# Side-chain changes in a minibinder against a bacterial Gene product 88 domain

This site on a bacterial Gene product 88 domain-containing protein poses a mixed chemical problem. A helix and its neighbouring loops present nonpolar side chains among charged groups and exposed backbone. A binder has to cover the greasy surface while compensating any polar group that it cuts off from water.

Target sequence: MKLNDLPRTEFTRKKLLTIGADSKTVKGEKFGYLTGIQYLSPFNISGVNLCPFAEVAKCHHDCLFFAGRGRMNATQSARLKKTIYYLENRTYFFDNLCLDIEAVIRKAERENLTPVIRLNGTSDILWERQSFMRAGIEYRNIFESFPNVQFYDYTKDAKNRDKLPANYDLTFSLSGAHGFARFNALALSKGMRAAAVFRDRLPVEFMGRKVINGDESDLRFLDDKNVIIGLKAKGRARHDKTGFVFDI

Starting design, a helical minibinder of 69 residues: MKELVRFLYQNSHYLSPEVAEKIRRLQEMAENGASDAELFKELVKIIIEADEENADTIMKLIVLFHKLQ

Predicted starting complex, target first:
Amino acid sequence: MKLNDLPRTEFTRKKLLTIGADSKTVKGEKFGYLTGIQYLSPFNISGVNLCPFAEVAKCHHDCLFFAGRGRMNATQSARLKKTIYYLENRTYFFDNLCLDIEAVIRKAERENLTPVIRLNGTSDILWERQSFMRAGIEYRNIFESFPNVQFYDYTKDAKNRDKLPANYDLTFSLSGAHGFARFNALALSKGMRAAAVFRDRLPVEFMGRKVINGDESDLRFLDDKNVIIGLKAKGRARHDKTGFVFDI
Amino acid sequence: MKELVRFLYQNSHYLSPEVAEKIRRLQEMAENGASDAELFKELVKIIIEADEENADTIMKLIVLFHKLQ
């Protein structure tokens, strides 16, 4: 689908962050954190690949978001509209994102929680390279504009994520898929914390790093860098044939 | 790490001669008392420097090693 085939986007106030809609984020509240997550369209639905390494990593084959060739459900349609907003109306997109982050901060204060933000719920955008204007001031990225808010994401891009802002934590998603081994190694050579999806069991160690259970919460920024976050395959991922899931 | 490196060496006939030689030297490092951290660093370097086919083969051998544990 090409950009010109996308539905016309309204340029009105649009809520971009979701709070409490994910079981892992609800679990994070018992650890004192209120998590806001941005969900844009997964790669290739919008006609623009927002997860450029996902095709090589083969993780998109296990994603329920691409459930056949049928019509998009309401959730998919809403995420597509947000994605068009990001692609075509950057100023209004970032204005709304800032308002949403401010709302998460206020809600966290009222509830005596610490706010945290995931920007890449279903994308892998280099947010650290996205400059914008806020109240007449140019910021190099959203992290400069909110220096006291913790941000975190998973990524499959080991090549382009050097020199991250101190408040943006990344965990690299390992893949066993053909052609991804060198990206895995590059991420590990840079000292990135890594996560892996295992089919049947979590090994005690993987590639010389201790494996810790990542199914308890999504708060990866609290974990040591020198570990493998172990996730057990769920749903369609249990039957993965692409190699993305490690067959252990 | 020493066990993993030994496994890679024992199965290095699936690798090109150039990459197999790097694995052999990695096994020598392990035999000479290199730490797990040193072995890890060298293994990831070998994977980065290898062509795609050899890098994939090393990764498959690593997965197989852990599966057999």

None of these binders was made or assayed, and all structures and outcomes are computed predictions.

In the starting model, binder helix 3 lay against the target helix spanning Ala181 to Ser189. Binder helix 4 reached the target loops carrying His178, Met207 and Phe246. Each mutant was built from, and compared with, the running best, initially the starting design.

## 1. Ala55Met

Ala55Met, in binder helix 4, was predicted to be severely damaging. Alanine had rested against target Arg182, whereas the methionine mutant could not be placed on the target with confidence. The position probably had little room beyond a methyl group, and alanine was kept.

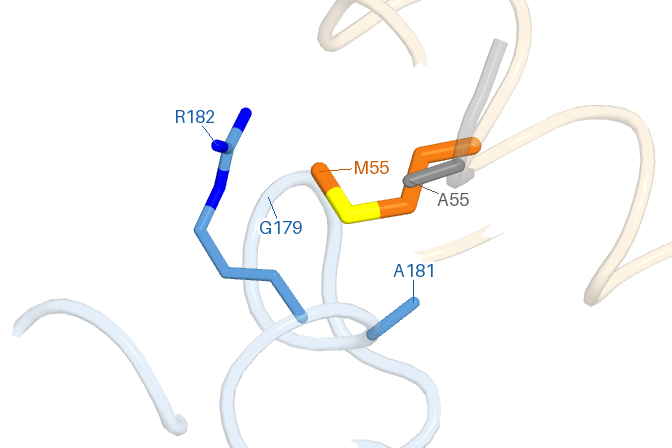
Ala55Met near target Gly179, Ala181 and Arg182, with the old side chain in gray, the new one in orange and target residues in blue. Here and below, any dashes link polar atoms that lie close in one sampled model; a bond that most other predictions lack is treated as absent in the text.

## 2. Asp56Ser

Asp56Ser left predicted binding essentially unchanged. The helix 4 aspartate had leaned on target His178 and hydrogen-bonded to it, and serine did both as well. This suggested that a short polar group sufficed without the negative charge. The mutation was not carried forward.

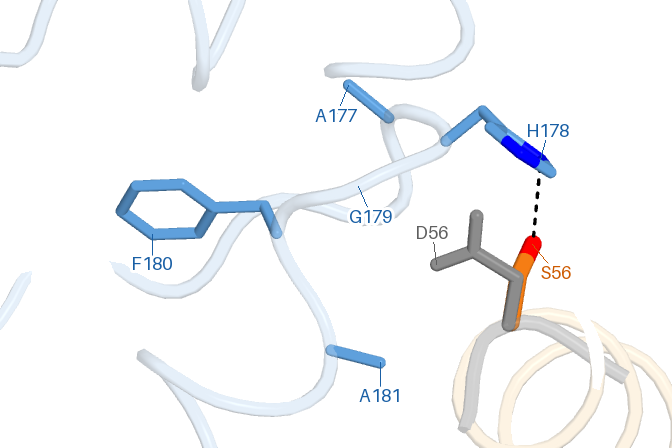
Asp56Ser beside the target stretch from Ala177 to Ala181, including His178.

## 3. Ile47Asp

With Ile47Asp, predicted binding was greatly reduced. From helix 3, isoleucine had covered target Ala181, Arg182 and Ala185; with aspartate, no reliable complex emerged. Burying a carboxylate against alanine methyl groups would be costly, and nearby Arg182 apparently did not compensate. Isoleucine stayed.

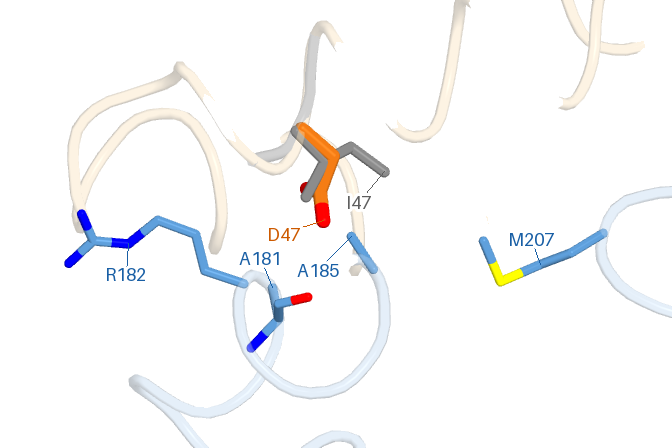
Ile47Asp, laid onto the earlier design's pose, with target Ala181, Arg182, Ala185 and Met207.

## 4. Met59His

Met59His sharply reduced predicted binding and was dropped. The helix 4 methionine had nestled among target Ala181, Phe206 and Met207, but the mutant's position on the target was uncertain. A flexible, nonpolar chain plausibly fitted this greasy patch better than a rigid, polar imidazole.

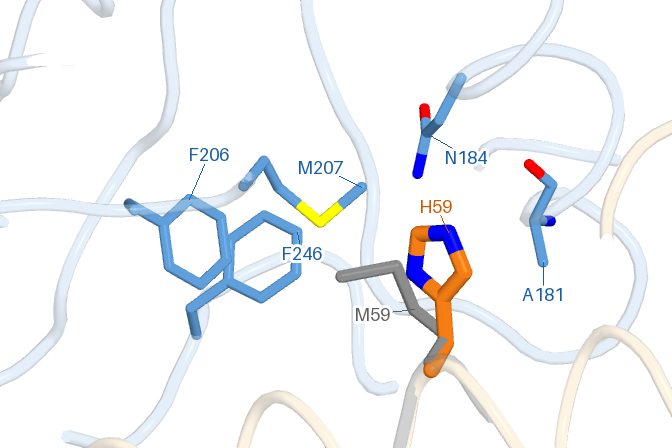
Met59His among target Ala181, Asn184, Phe206, Met207 and Phe246.

## 5. Ala55Tyr

The prediction for Ala55Tyr was strongly damaging. Alanine's contact with target Arg182 gave way to a model with no dependable binding arrangement. Both a flexible and an aromatic replacement had now fared badly, pointing to size as the likely problem. The starting design remained the running best.

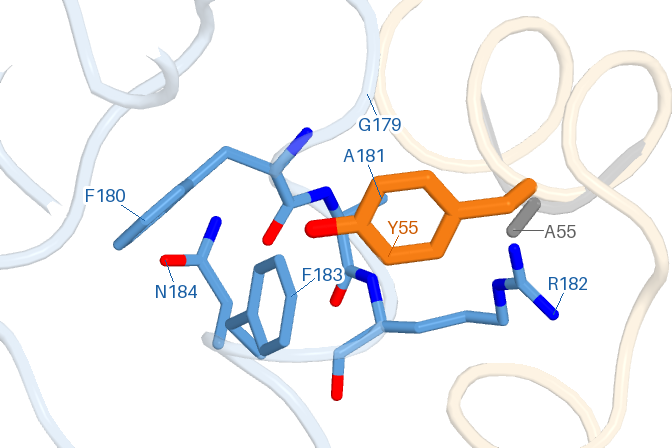
Ala55Tyr, superimposed on the earlier design's pose, beside target residues Gly179 to Asn184.

## 6. Val44Leu

Val44Leu improved predicted binding. Valine in helix 3 had touched target Ala185 and Ser189, and leucine kept these contacts while also reaching Leu188. Its extra carbon probably extended the nonpolar coverage of the target helix. Elsewhere, binder Phe40 gained a contact with target Gly208 and binder Met1 lost its own. This mutant became the running best.

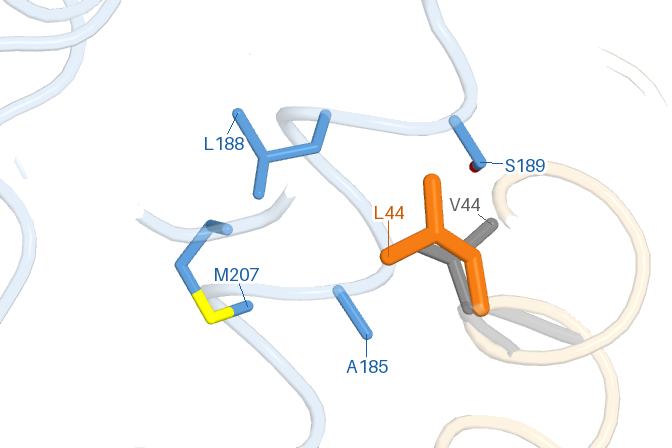
Val44Leu with target Ala185, Leu188, Ser189 and Met207.

## 7. Asp56Leu

Predicted binding was much reduced by Asp56Leu, which was set aside. Leucine still lay against target His178 but could not form aspartate's hydrogen bond. Since serine had preserved that bond and been tolerated, the polar interaction seemed to matter more than contact alone.

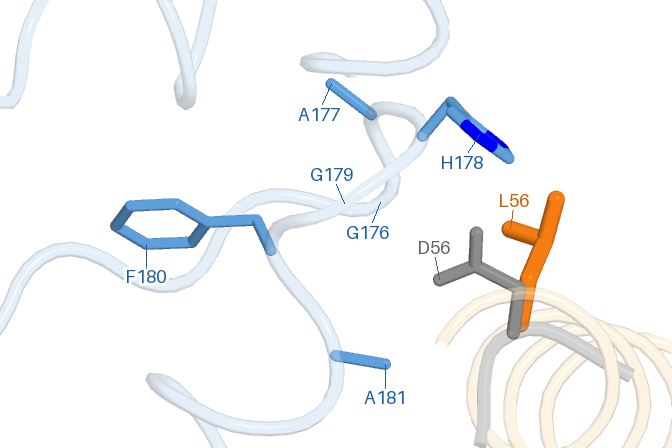
Asp56Leu alongside target residues Gly176 to Ala181, including His178.

## 8. Gln69Asn

Gln69Asn was predicted to be tolerated, with no clear gain. At the binder's C-terminal tip, both amides only grazed target Arg201, so shortening the side chain presumably had little to disturb. The running best kept glutamine.

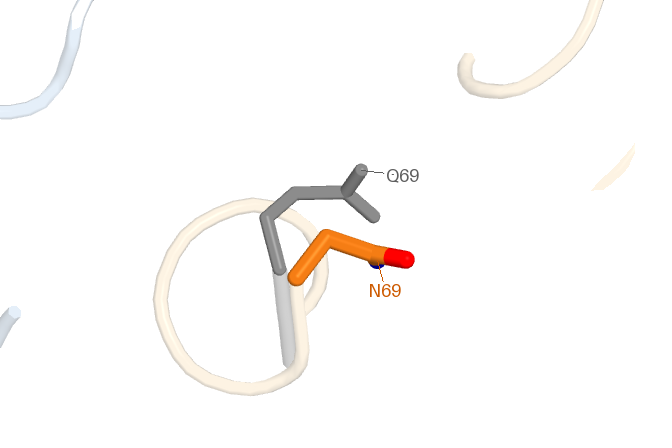
Gln69Asn, with no target residue close enough to be drawn.

## 9. His66Pro

His66Pro caused a large reduction in predicted binding and was discarded. Histidine had made a backbone hydrogen bond to target Arg201, hydrogen-bonded to the backbone of Glu205, and rested on Phe206 and Ile248. The proline mutant had no convincing docked position. Proline lacks both the imidazole and a backbone NH, so it may have removed polar bonding and distorted helix 4 as well.

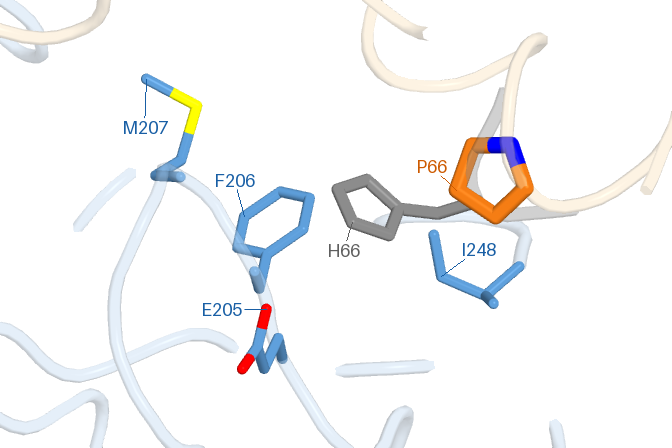
His66Pro near target Glu205, Phe206, Met207 and Ile248.

## 10. His66Leu

His66Leu was predicted to be highly damaging. Leucine retained the backbone hydrogen bond to target Arg201 and the contacts with Phe206 and Ile248, but the bond to the Glu205 backbone disappeared. Binder Lys67 also lost touch with target Ile248. Because leucine suits a helix, the missing side-chain hydrogen bond was the likeliest fault shared with proline. Histidine was retained.

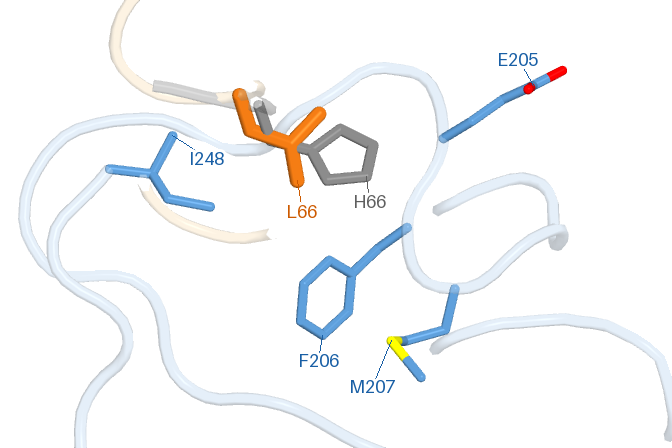
His66Leu with target Glu205, Phe206, Met207 and Ile248.

## 11. Leu8Ile

With Leu8Ile, predicted binding was greatly improved. Neither residue at this helix 1 position made a lasting contact with the target, so the contacts did not explain the result. An effect on the binder's own packing was possible but unproven. The mutation joined Val44Leu in the running best.

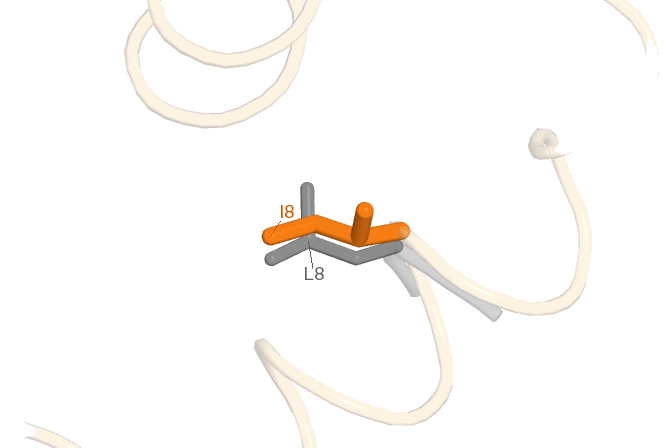
Leu8Ile, with no target residue near enough to appear.

## 12. Ile47Asp

Ile47Asp, now made alongside Leu8Ile and Val44Leu, again reduced predicted binding severely. Isoleucine had still been lying across target Ala181, Arg182 and Ala185, and the aspartate mutant again gave no trustworthy complex. The gains elsewhere apparently could not offset a charge on this patch, and the running best stood.

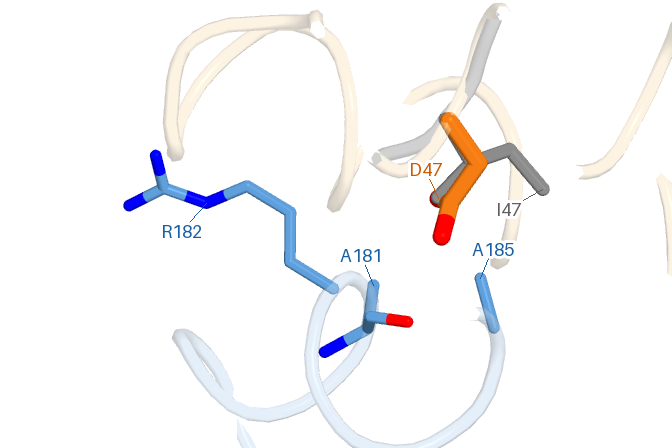
Ile47Asp, overlaid on the earlier design's pose, with target Ala181, Arg182 and Ala185.

## 13. Asp56Lys

Asp56Lys was very damaging to predicted binding and was not kept. Aspartate had hydrogen-bonded to target His178, whereas the lysine mutant could not be positioned reliably. Lysine is long and positive, and its charged amine cannot accept a hydrogen bond. Together with serine and leucine, it suggested a need for a short hydrogen-bond acceptor.

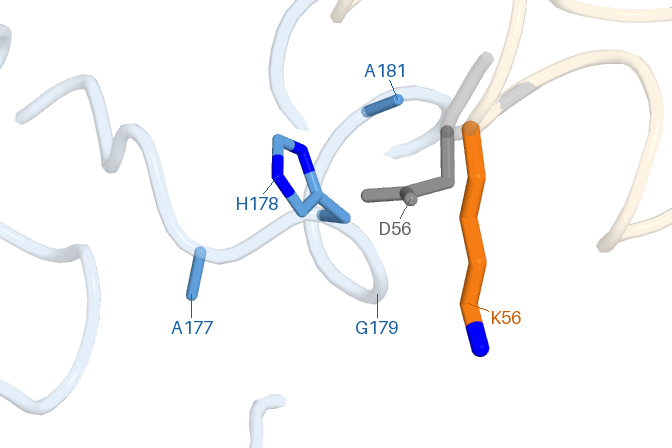
Asp56Lys near target Ala177, His178, Gly179 and Ala181.

## 14. Phe40Val

Phe40Val was predicted to be advantageous and entered the running best. The helix 3 phenylalanine had lain against target Leu188, Met207 and Gly208, while valine only brushed Met207 and Gly208.

Other contacts shifted too. Binder Met1 returned to target Gly208, and binder Val63 left target Phe206 and gained Asp247 and Ile248. Binder His66 lost a hydrogen bond to the backbone of target Met207, and binder Lys67 lost contact with target Ile248. Removing the ring may have let the binder settle differently, although this mix of gains and losses gave no clear explanation.

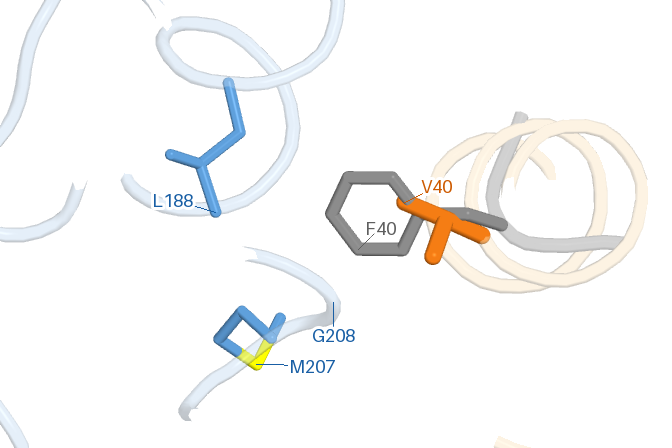
Phe40Val with target Leu188, Met207 and Gly208.

## 15. Ile48Met

After Ile48Met, predicted binding was about the same. Methionine in helix 3 preserved isoleucine's contacts with target Ala185 and Leu186 and extended to Ser189. The cost of ordering a more flexible chain may have cancelled any benefit from that reach. Isoleucine was kept.

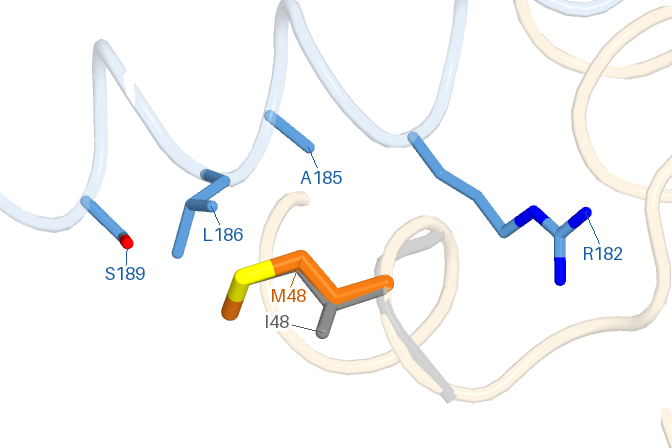
Ile48Met beside target Arg182, Ala185, Leu186 and Ser189.

## The final design and what the predictions favor

The overall best design carried Leu8Ile, Phe40Val and Val44Leu. Its predicted binding was greatly improved over the start, and its interface was modelled with confidence.

Final sequence: MKELVRFIYQNSHYLSPEVAEKIRRLQEMAENGASDAELVKELLKIIIEADEENADTIMKLIVLFHKLQ

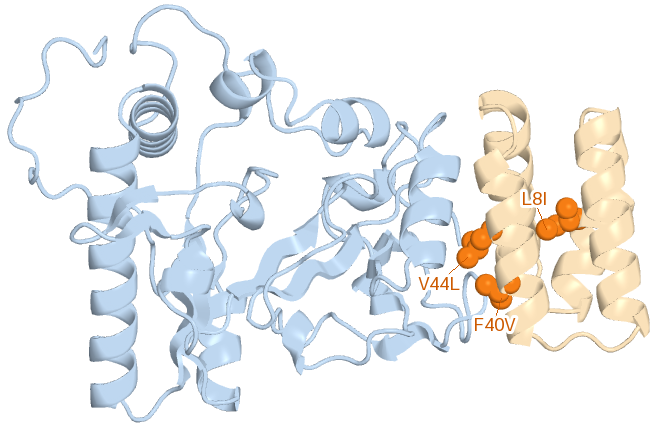
The whole final complex, with the target in pale blue, the binder in pale orange and side chains that differ from the start as orange spheres.

Against the target helix, the predictions favor aliphatic binder side chains: leucine at 44 to reach target Leu188, isoleucine at 47 over target Ala181 and Ala185, and isoleucine or methionine at 48. Binder Met59 continues this nonpolar surface to target Met207. Larger is not always better, since alanine is preferred at 55 and valine outranks phenylalanine at 40. Away from the interface, isoleucine is favored at 8 for reasons that remain unclear.

At the target loops, the predictions favor specific hydrogen bonds: a short polar residue at binder position 56 for target His178, and histidine at 66 for the backbone of target Glu205. Binder Lys67 also forms a modelled salt bridge with target Asp247, though no mutant probed it. The changes to avoid are bulk at 55, a carboxylate at 47, a polar ring at 59, and replacements at 56 or 66 that give up the side-chain hydrogen bond.